Scientist: The target is a bacterial NlpC/P60 domain-containing protein: MSSSQRAAFVSTVLSQMHAPYRWGGKGERDPSTGQRVFDCSGLVTWALREVGGPDWRATHHTGRLWTECARLELGDLVLPGDLVLYHRLGDPTKPEHVMVVVGYAVGIVVGASGGDRKTLTLADAARDDAKVKAFSSLDYRARRMPGIVRLPFTS

The starting binder is a nanobody: QVQLVEYGGGSVQAGGYLRLSCVASGSVSSFANMGWYRQAPGKERELVASISDTGNEHYADSVKGRFTISRDNAKNTVYLQMNSLKPEDTAVYYCAAWFRAGFGGVYWGQGTQVTVSS

Computed backbone of the complex, before any changes:
Amino acid sequence: MSSSQRAAFVSTVLSQMHAPYRWGGKGERDPSTGQRVFDCSGLVTWALREVGGPDWRATHHTGRLWTECARLELGDLVLPGDLVLYHRLGDPTKPEHVMVVVGYAVGIVVGASGGDRKTLTLADAARDDAKVKAFSSLDYRARRMPGIVRLPFTS
Amino acid sequence: QVQLVEYGGGSVQAGGYLRLSCVASGSVSSFANMGWYRQAPGKERELVASISDTGNEHYADSVKGRFTISRDNAKNTVYLQMNSLKPEDTAVYYCAAWFRAGFGGVYWGQGTQVTVSS
């Protein structure tokens, strides 16, 4: 198991719990609070870079994560650091949201959630409780047809 | 292995109707979600309609009120009733199926041509 980069990725994602959501956010700091801001794919691509992975911040959003990462099949073992893609209602070809698996036994996921393209300020994020947060099961949005992909960790 | 076979494509005059069917076989259980996509020349494949394993239906805006999706779980078959057809509906229509969890992505049929003449 290539565990070193994967474990660091999970720790890096968890280090940003409660960071505010911002559409287009990729880990830049808000000047008023010093907190990093993220959207869902921005957290993933930022954390991947922080641990020595490729710099996908400008190029990869949910679409390219879904199409370019290795896709897990039914029966594959899901690991911490895997990504869960949630899709448009009724259309499994259109990923719209991504969360990170952080727990082995129950599929606990973490990611920047609760925001959308209108979440542009700290006040917007606070209004919608849009932030990096956890859910106890990857099925928390089961109607969005969650599918799982694996990042290209090298170590 | 999942296999999807489409039936019912063909040519029709504008204002006409067609009914497509798709039979699923192999290891597809009755809880699989099914749908119809289409692709016109020079365009991306797009969702037309889908139906969940619990019967929830979804339609593209361009076909709402004209097309109806339905399924017969005993036959592992999904249908698309296409009424009030327009030349803009001309495309290859693909049957699609996927599990509730989305693992393994989408299974595709070979496609059936629908041509609507003005």
């Amino acid at each position: 198991m290539s565990s070193s980069q994967r474990a660091a990725f999970v720790s890096t994602v968890l280090s940003q719990m409660h960071a505010p959501y911002r559409w287009g956010g990729k880990g830049e700091r808000d000047p008023s609070t010093g907190q990093r801001v993220f959207d869902c794919s921005g957290l993933v691509t930022w954390a991947l870079r922080e641990v020595g992975g490729p710099d996908w911040r400008a190029t990869h959003h949910t679409g390219r994560l879904w199409t370019e990462c290795a896709r897990l099949e039914l029966g594959d073992l899901v690991l911490p650091g895997d990504l869960v893609l949630y899709h448009r209602l009724g259309d499994p070809t259109k990923p719209e949201h991504v969360m990170v698996v952080v727990g082995y036994a129950v599929g606990i996921v973490v990611g920047a959630s609760g925001g959308d393209r209108k979440t542009l300020t700290l006040a917007d994020a606070a209004r919608d409780d849009a932030k990096v947060k956890a859910f106890s099961s990857l099925d928390y949005r089961a109607r969005r047809m969650p599918g799982i992909v694996r990042l290209p960790f090298t170590s | 292995q999942v296999q999807l076979v489409e039936y019912g494509g063909g040519s029709v005059q504008a204002g006409g109707y067609l009914r497509l069917s798709c039979v699923a076989s192999g290891s597809v259980s009755s809880f699989a979600n099914m749908g119809w996509y289409r692709q016109a020349p020079g365009k991306e494949r797009e969702l037309v309609a889908s139906i969940s394993d619990t019967g929830n239906e979804h339609y593209a805006d361009s076909v709402k009120g004209r097309f109806t999706i339905s399924r017969d779980n005993a036959k592992n078959t999904v249908y698309l009733q296409m009424n009030s057809l327009k030349p803009e509906d001309t495309a290859v229509y693909y049957c699609a199926a996927w599990f509730r969890a989305g693992f393994g992505g989408v299974y595709w049929g070979q496609g059936t041509q629908v041509t609507v003449s003005s």

With each chain numbered sequentially, how does it sit?

Colleague: All structures and outcomes here are computed predictions, not assay results. Framework Tyr37 hydrogen-bonds to target Asp91, while Leu47, Trp108 and CDR2's Ser50 and His58 meet the same target loop, Gly90 to Thr93. In CDR3, Trp98 and Val106 rest on target Pro92, and Phe103 on target Leu74 and Ile148. This is our first template, the design a variant must beat.

Scientist: What does Phe103→Val + Val106→Leu do?

Colleague: Predicted binding is weaker. Both substitutions resize hydrophobic side chains that touch the target, but no reliable pose emerges to show their new contacts.

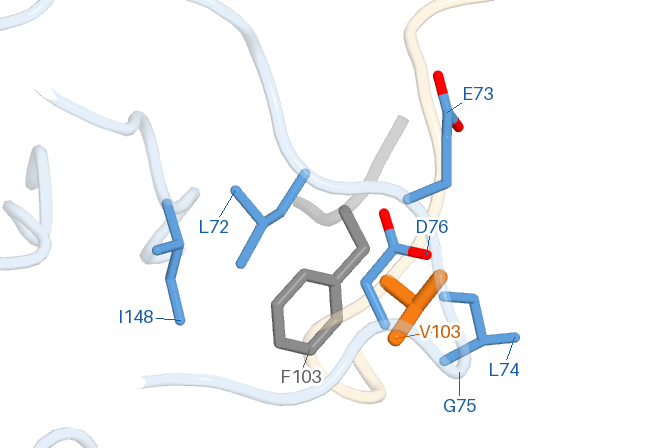
Phe103→Val overlaid on the template's pose near target Leu74 and Ile148, with the old side chain gray, the new orange and target residues blue. These views use one predicted model apiece and draw its polar contacts as dashes; the discussion ignores those that don't recur across predictions.

Scientist: And Ala101→Val + Phe103→Pro, in CDR3?

Colleague: Expect a weaker binder. Ala101 only grazes the target, whereas proline removes an aromatic contact and may constrain the loop. The variant's placement is uncertain.

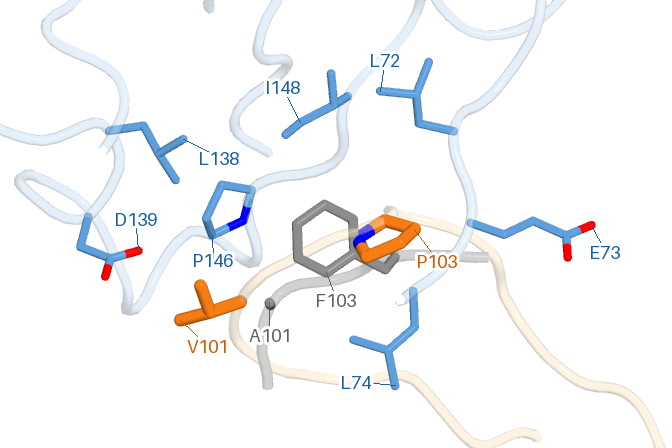
Ala101→Val + Phe103→Pro near target Leu74, Pro146 and Ile148.

Scientist: Ser50→Asp + Phe103→Thr?

Colleague: This is also predicted to bind more weakly. Ser50 hydrogen-bonds to target Gly90's backbone, which aspartate might not manage, and threonine offers less nonpolar surface than phenylalanine. Without a dependable pose, both explanations are guesses.

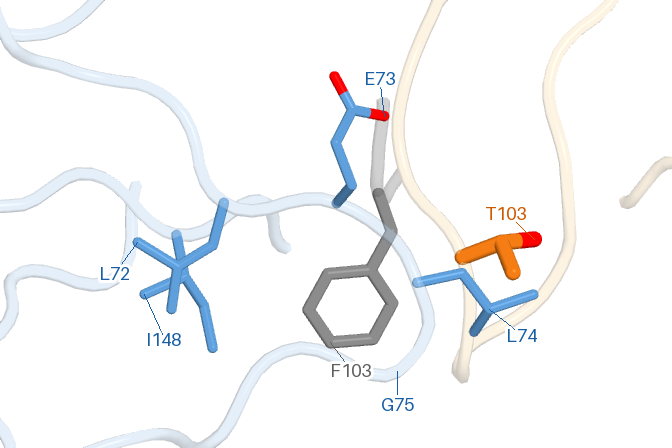
Phe103→Thr overlaid near target Leu74 and Ile148.

Scientist: What about Trp98→Ala + Gly102→His?

Colleague: Modelled binding weakens. Alanine lacks the ring that covers target Pro92 and Met145, and histidine adds bulk where glycine hardly touches. Where they settle is unclear.

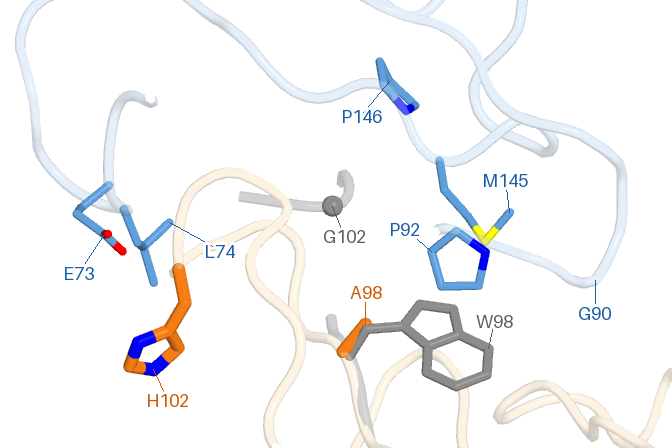
Trp98→Ala + Gly102→His overlaid near target Leu74, Pro92 and Met145.

Scientist: Gly102→Lys + Gly104→Ser?

Colleague: Predicted binding is much stronger, and this becomes the template. Both glycines made little contact. Ser104 still makes little, but Lys102 lies against target Leu74. Binder Phe103 leaves target Leu74 and Ile148 for Trp66, His87 and Pro92, whose rings plausibly suit it better. Neither substitution can be credited alone.

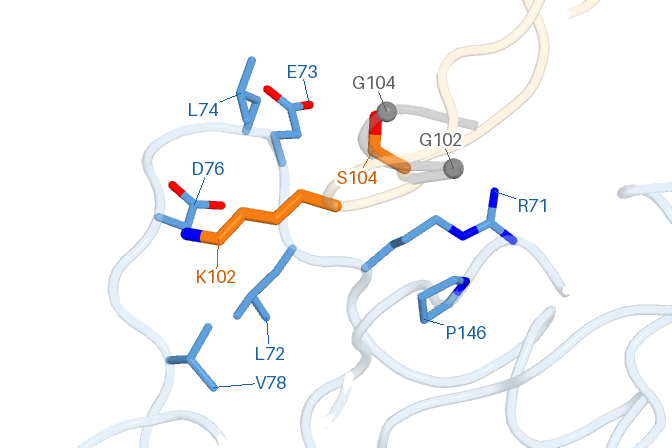
Gly102→Lys + Gly104→Ser in the new pose, near target Arg71, Glu73 and Leu74.

Scientist: From there, Phe103→Tyr + Gly105→Ala?

Colleague: It is expected to be a weaker binder. The pose shifts, taking Tyr103 from target Trp66 and His87 to Glu73, Leu74, Val78 and Ile148, perhaps because its hydroxyl fits the former site poorly. Lys102 trades target Leu74 for a salt bridge with Asp139, and Ala105 has no lasting contact.

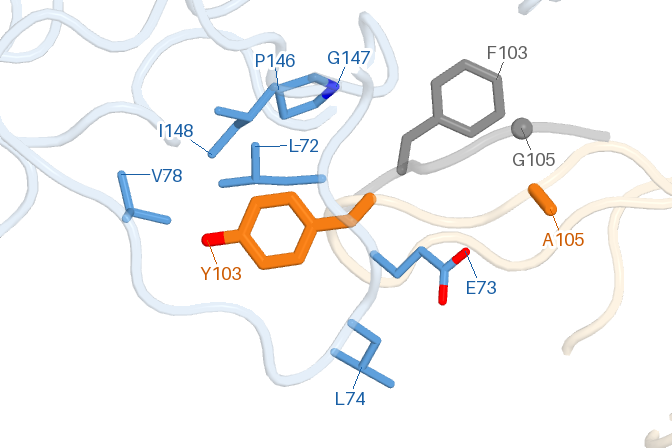
Phe103→Tyr + Gly105→Ala near target Leu74, Val78 and Ile148.

Scientist: Arg100→Met + Ser104→Tyr, both in CDR3?

Colleague: Computed binding is weaker. The old residues only brush the target, whereas Met100 meets target Arg143 and Met145, and Tyr104 covers target Leu72 through Leu74. These added contacts don't explain the decline.

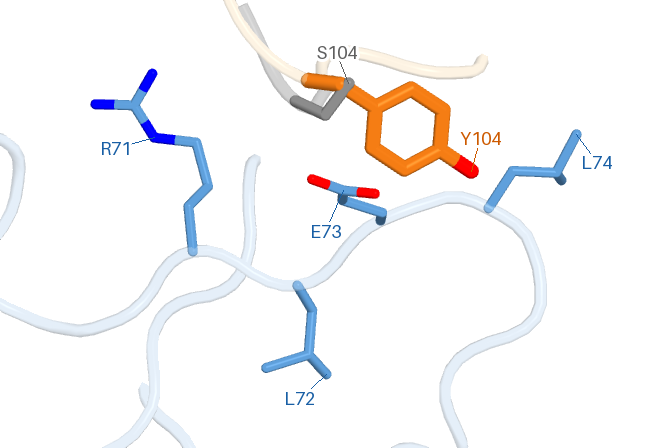
Ser104→Tyr beside target Arg71 through Leu74.

Scientist: How does Trp98→Ala + Phe103→Pro fare?

Colleague: Predicted binding is far weaker, with no trustworthy pose. Both aromatic rings against target Pro92 and Met145 disappear. Proline also lacks an amide hydrogen, which could disrupt the backbone hydrogen bond with target Pro146.

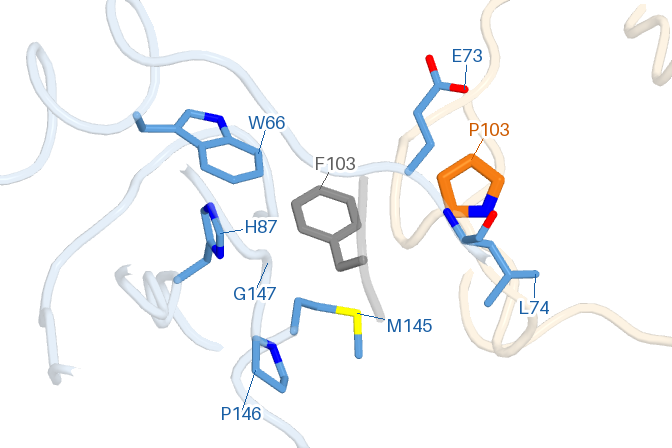
Phe103→Pro overlaid near target Trp66, His87 and Pro146.

Scientist: And CDR3's Phe99→His + Gly105→Leu?

Colleague: A much weaker binder is expected. The originals merely skim target Met145 and Arg71, respectively, and the variant cannot be placed reliably. An effect on loop shape is possible.

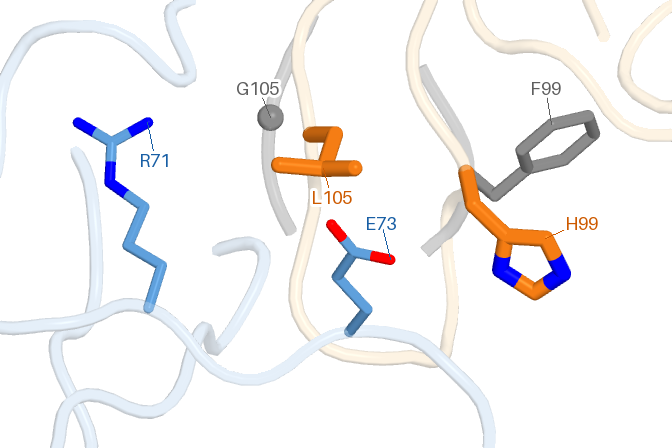
Phe99→His + Gly105→Leu with target Arg71 and Glu73.

Scientist: Gly105→Lys + Val106→Ile?

Colleague: Predicted binding is stronger, making this the new template. Ile106 keeps valine's contact with target Pro92 and, being longer, reaches Thr93. Lys105 finds no steady partner, though neighboring Ser104 now rests against target Arg71. The snugger fit may explain the gain, but the substitutions' contributions cannot be separated.

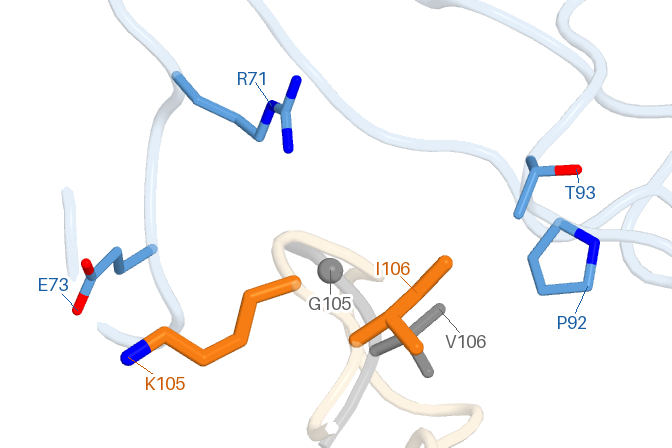
Gly105→Lys + Val106→Ile near target Arg71, Pro92 and Thr93.

Scientist: What happens with Arg100→Met + Lys105→Trp?

Colleague: Modelled binding becomes much weaker. Met100 reaches target Arg143, and Trp105, unlike lysine, spreads over target Arg71 through Leu74. However, binder Phe103 exchanges target Trp66 and His87 for Ile148, which may cost more than the new contacts supply.

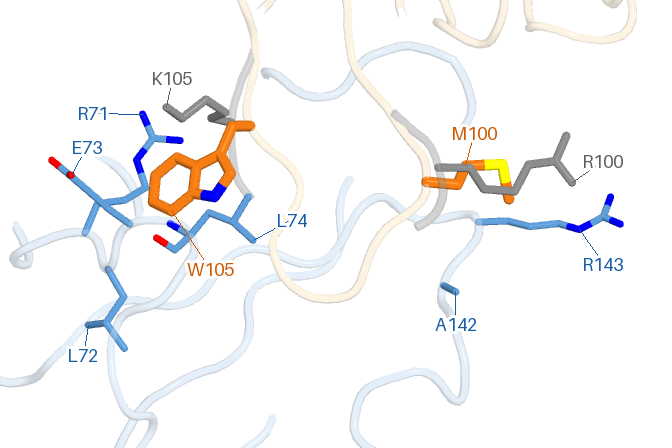
Arg100→Met + Lys105→Trp in the new pose, near target Arg71, Leu74 and Arg143.

Scientist: Phe99→Val + Ile106→Gly?

Colleague: That is expected to be a far weaker binder. Glycine removes the side chain lying on target Pro92 and Thr93, while Phe99, with little target contact, may support the loop. The new arrangement is unresolved.

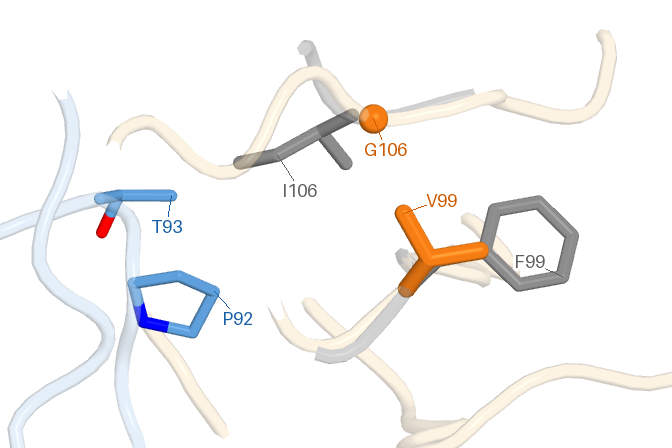
Phe99→Val + Ile106→Gly overlaid near target Pro92 and Thr93.

Scientist: Asn33→Ile + Ser104→Phe?

Colleague: Predicted binding weakens sharply. Asn33, in CDR1, scarcely reaches target Met145, while Ser104 sits against target Arg71 with a backbone hydrogen bond. Phenylalanine might crowd that spot, but no convincing pose supports this.

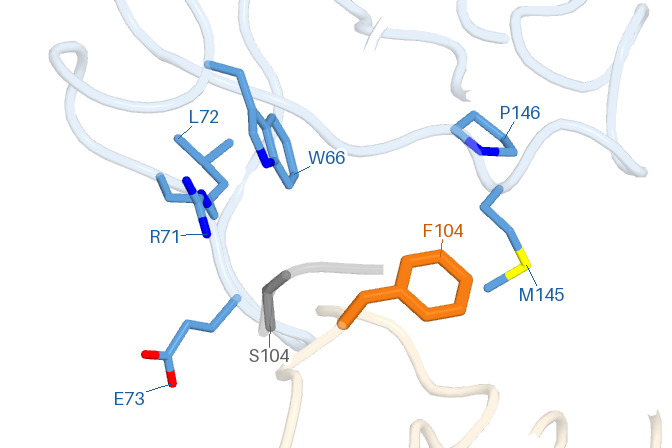
Ser104→Phe overlaid near target Trp66 and Arg71.

Scientist: How about His58→Asp + Phe103→Val?

Colleague: Computed binding is much weaker. Asp58 keeps target Gly90 but loses Leu89, and the smaller Val103 keeps its backbone bond but loses target His87. Binder Lys102 swaps target Leu74 for a salt bridge to Asp139, and binder Ser104 releases target Arg71. Reduced packing is a plausible cause.

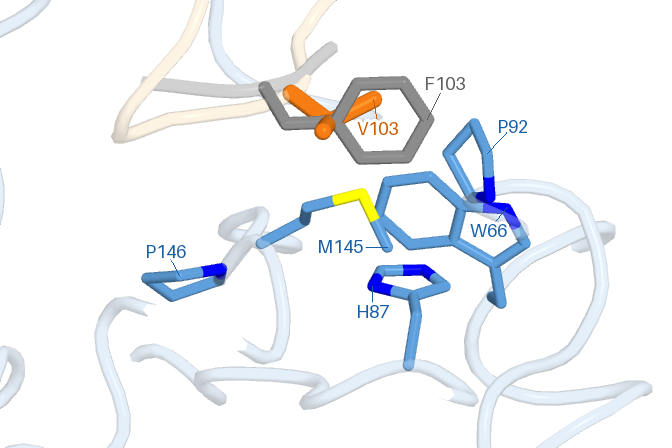
Phe103→Val among target Trp66, His87, Pro92 and Met145.

Scientist: Phe99→Tyr + Phe103→Met?

Colleague: Expect weaker binding. Tyr99 has no stable contact. Met103 retains target Pro92, Met145 and Pro146 but misses Trp66 and His87, suggesting that a flexible chain replaces the ring poorly. Binder Lys102, Ser104 and Ile106 also lose contacts.

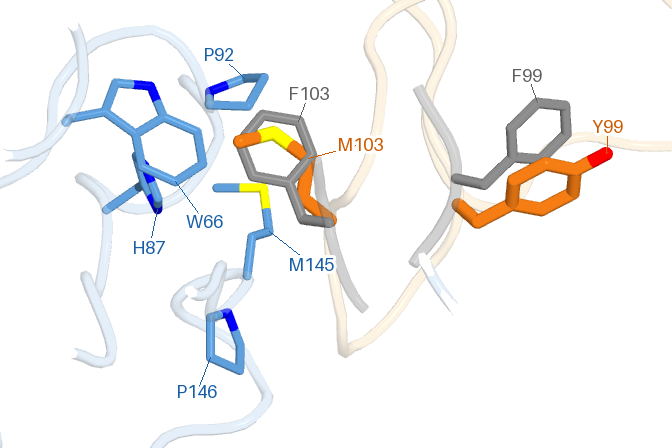
Phe99→Tyr + Phe103→Met near target Trp66, His87 and Met145.

Scientist: Asn33→Gly + Trp98→Phe?

Colleague: Predicted binding is far weaker. Gly33 has no consistent contact, and Phe98 still meets target Pro92 and Met145. Yet the pose shifts, and binder Phe103 leaves target Trp66 and His87 for Leu74, Val78 and Ile148. Either original residue may help position CDR3.

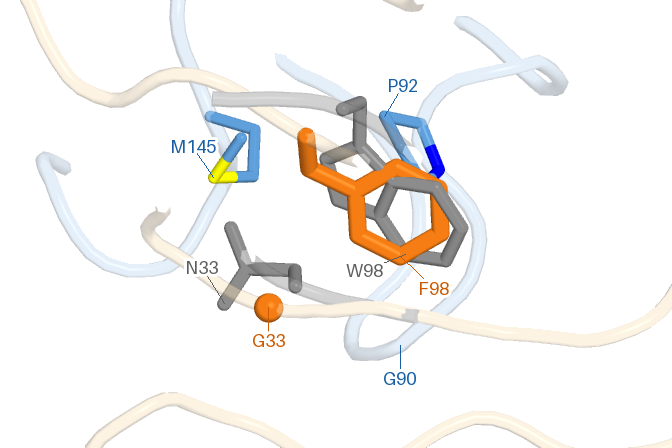
Asn33→Gly + Trp98→Phe near target Gly90, Pro92 and Met145.

Scientist: Which design is best overall?

Colleague: The one carrying Gly102→Lys + Gly104→Ser + Gly105→Lys + Val106→Ile: QVQLVEYGGGSVQAGGYLRLSCVASGSVSSFANMGWYRQAPGKERELVASISDTGNEHYADSVKGRFTISRDNAKNTVYLQMNSLKPEDTAVYYCAAWFRAKFSKIYWGQGTQVTVSS

It is expected to be a much stronger binder than the start, with moderate confidence in its modelled interface.

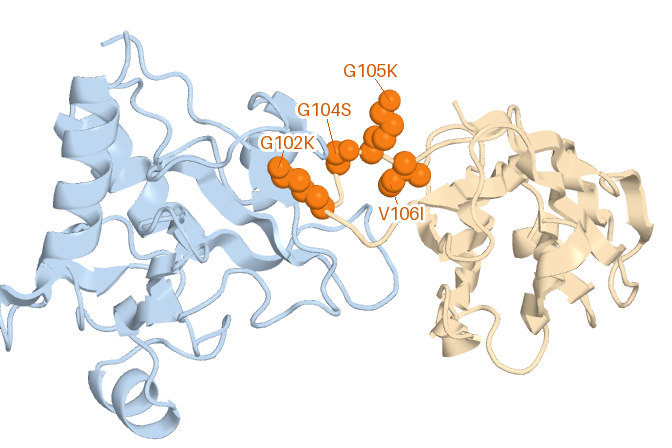
The final complex, with the target pale blue, the binder pale orange and substituted side chains as orange spheres.

Scientist: So what does this target want from a binder?

Colleague: The predictions favor a phenyl ring at binder position 103, set among target Trp66, His87, Pro92 and Met145, with a backbone bond to Pro146. Beside it, they favor the binder's large aromatic Trp98 and branched Ile106 over target Pro92. Lys102's long chain lies on target Leu74 and hydrogen-bonds to the backbones of target Glu73 and Asp76, while small Ser104 fits against target Arg71. Binder Tyr37, Leu47, Ser50, His58 and Trp108 hold the target's Leu89 to Thr93 loop through hydrogen bonds and packing.

The predictions disfavor replacing Phe103, shrinking positions 98 or 106, changing Phe99, and putting aromatic bulk at 104 or 105, even where it adds contacts. Because every variant pairs substitutions, these single-position preferences remain inferences.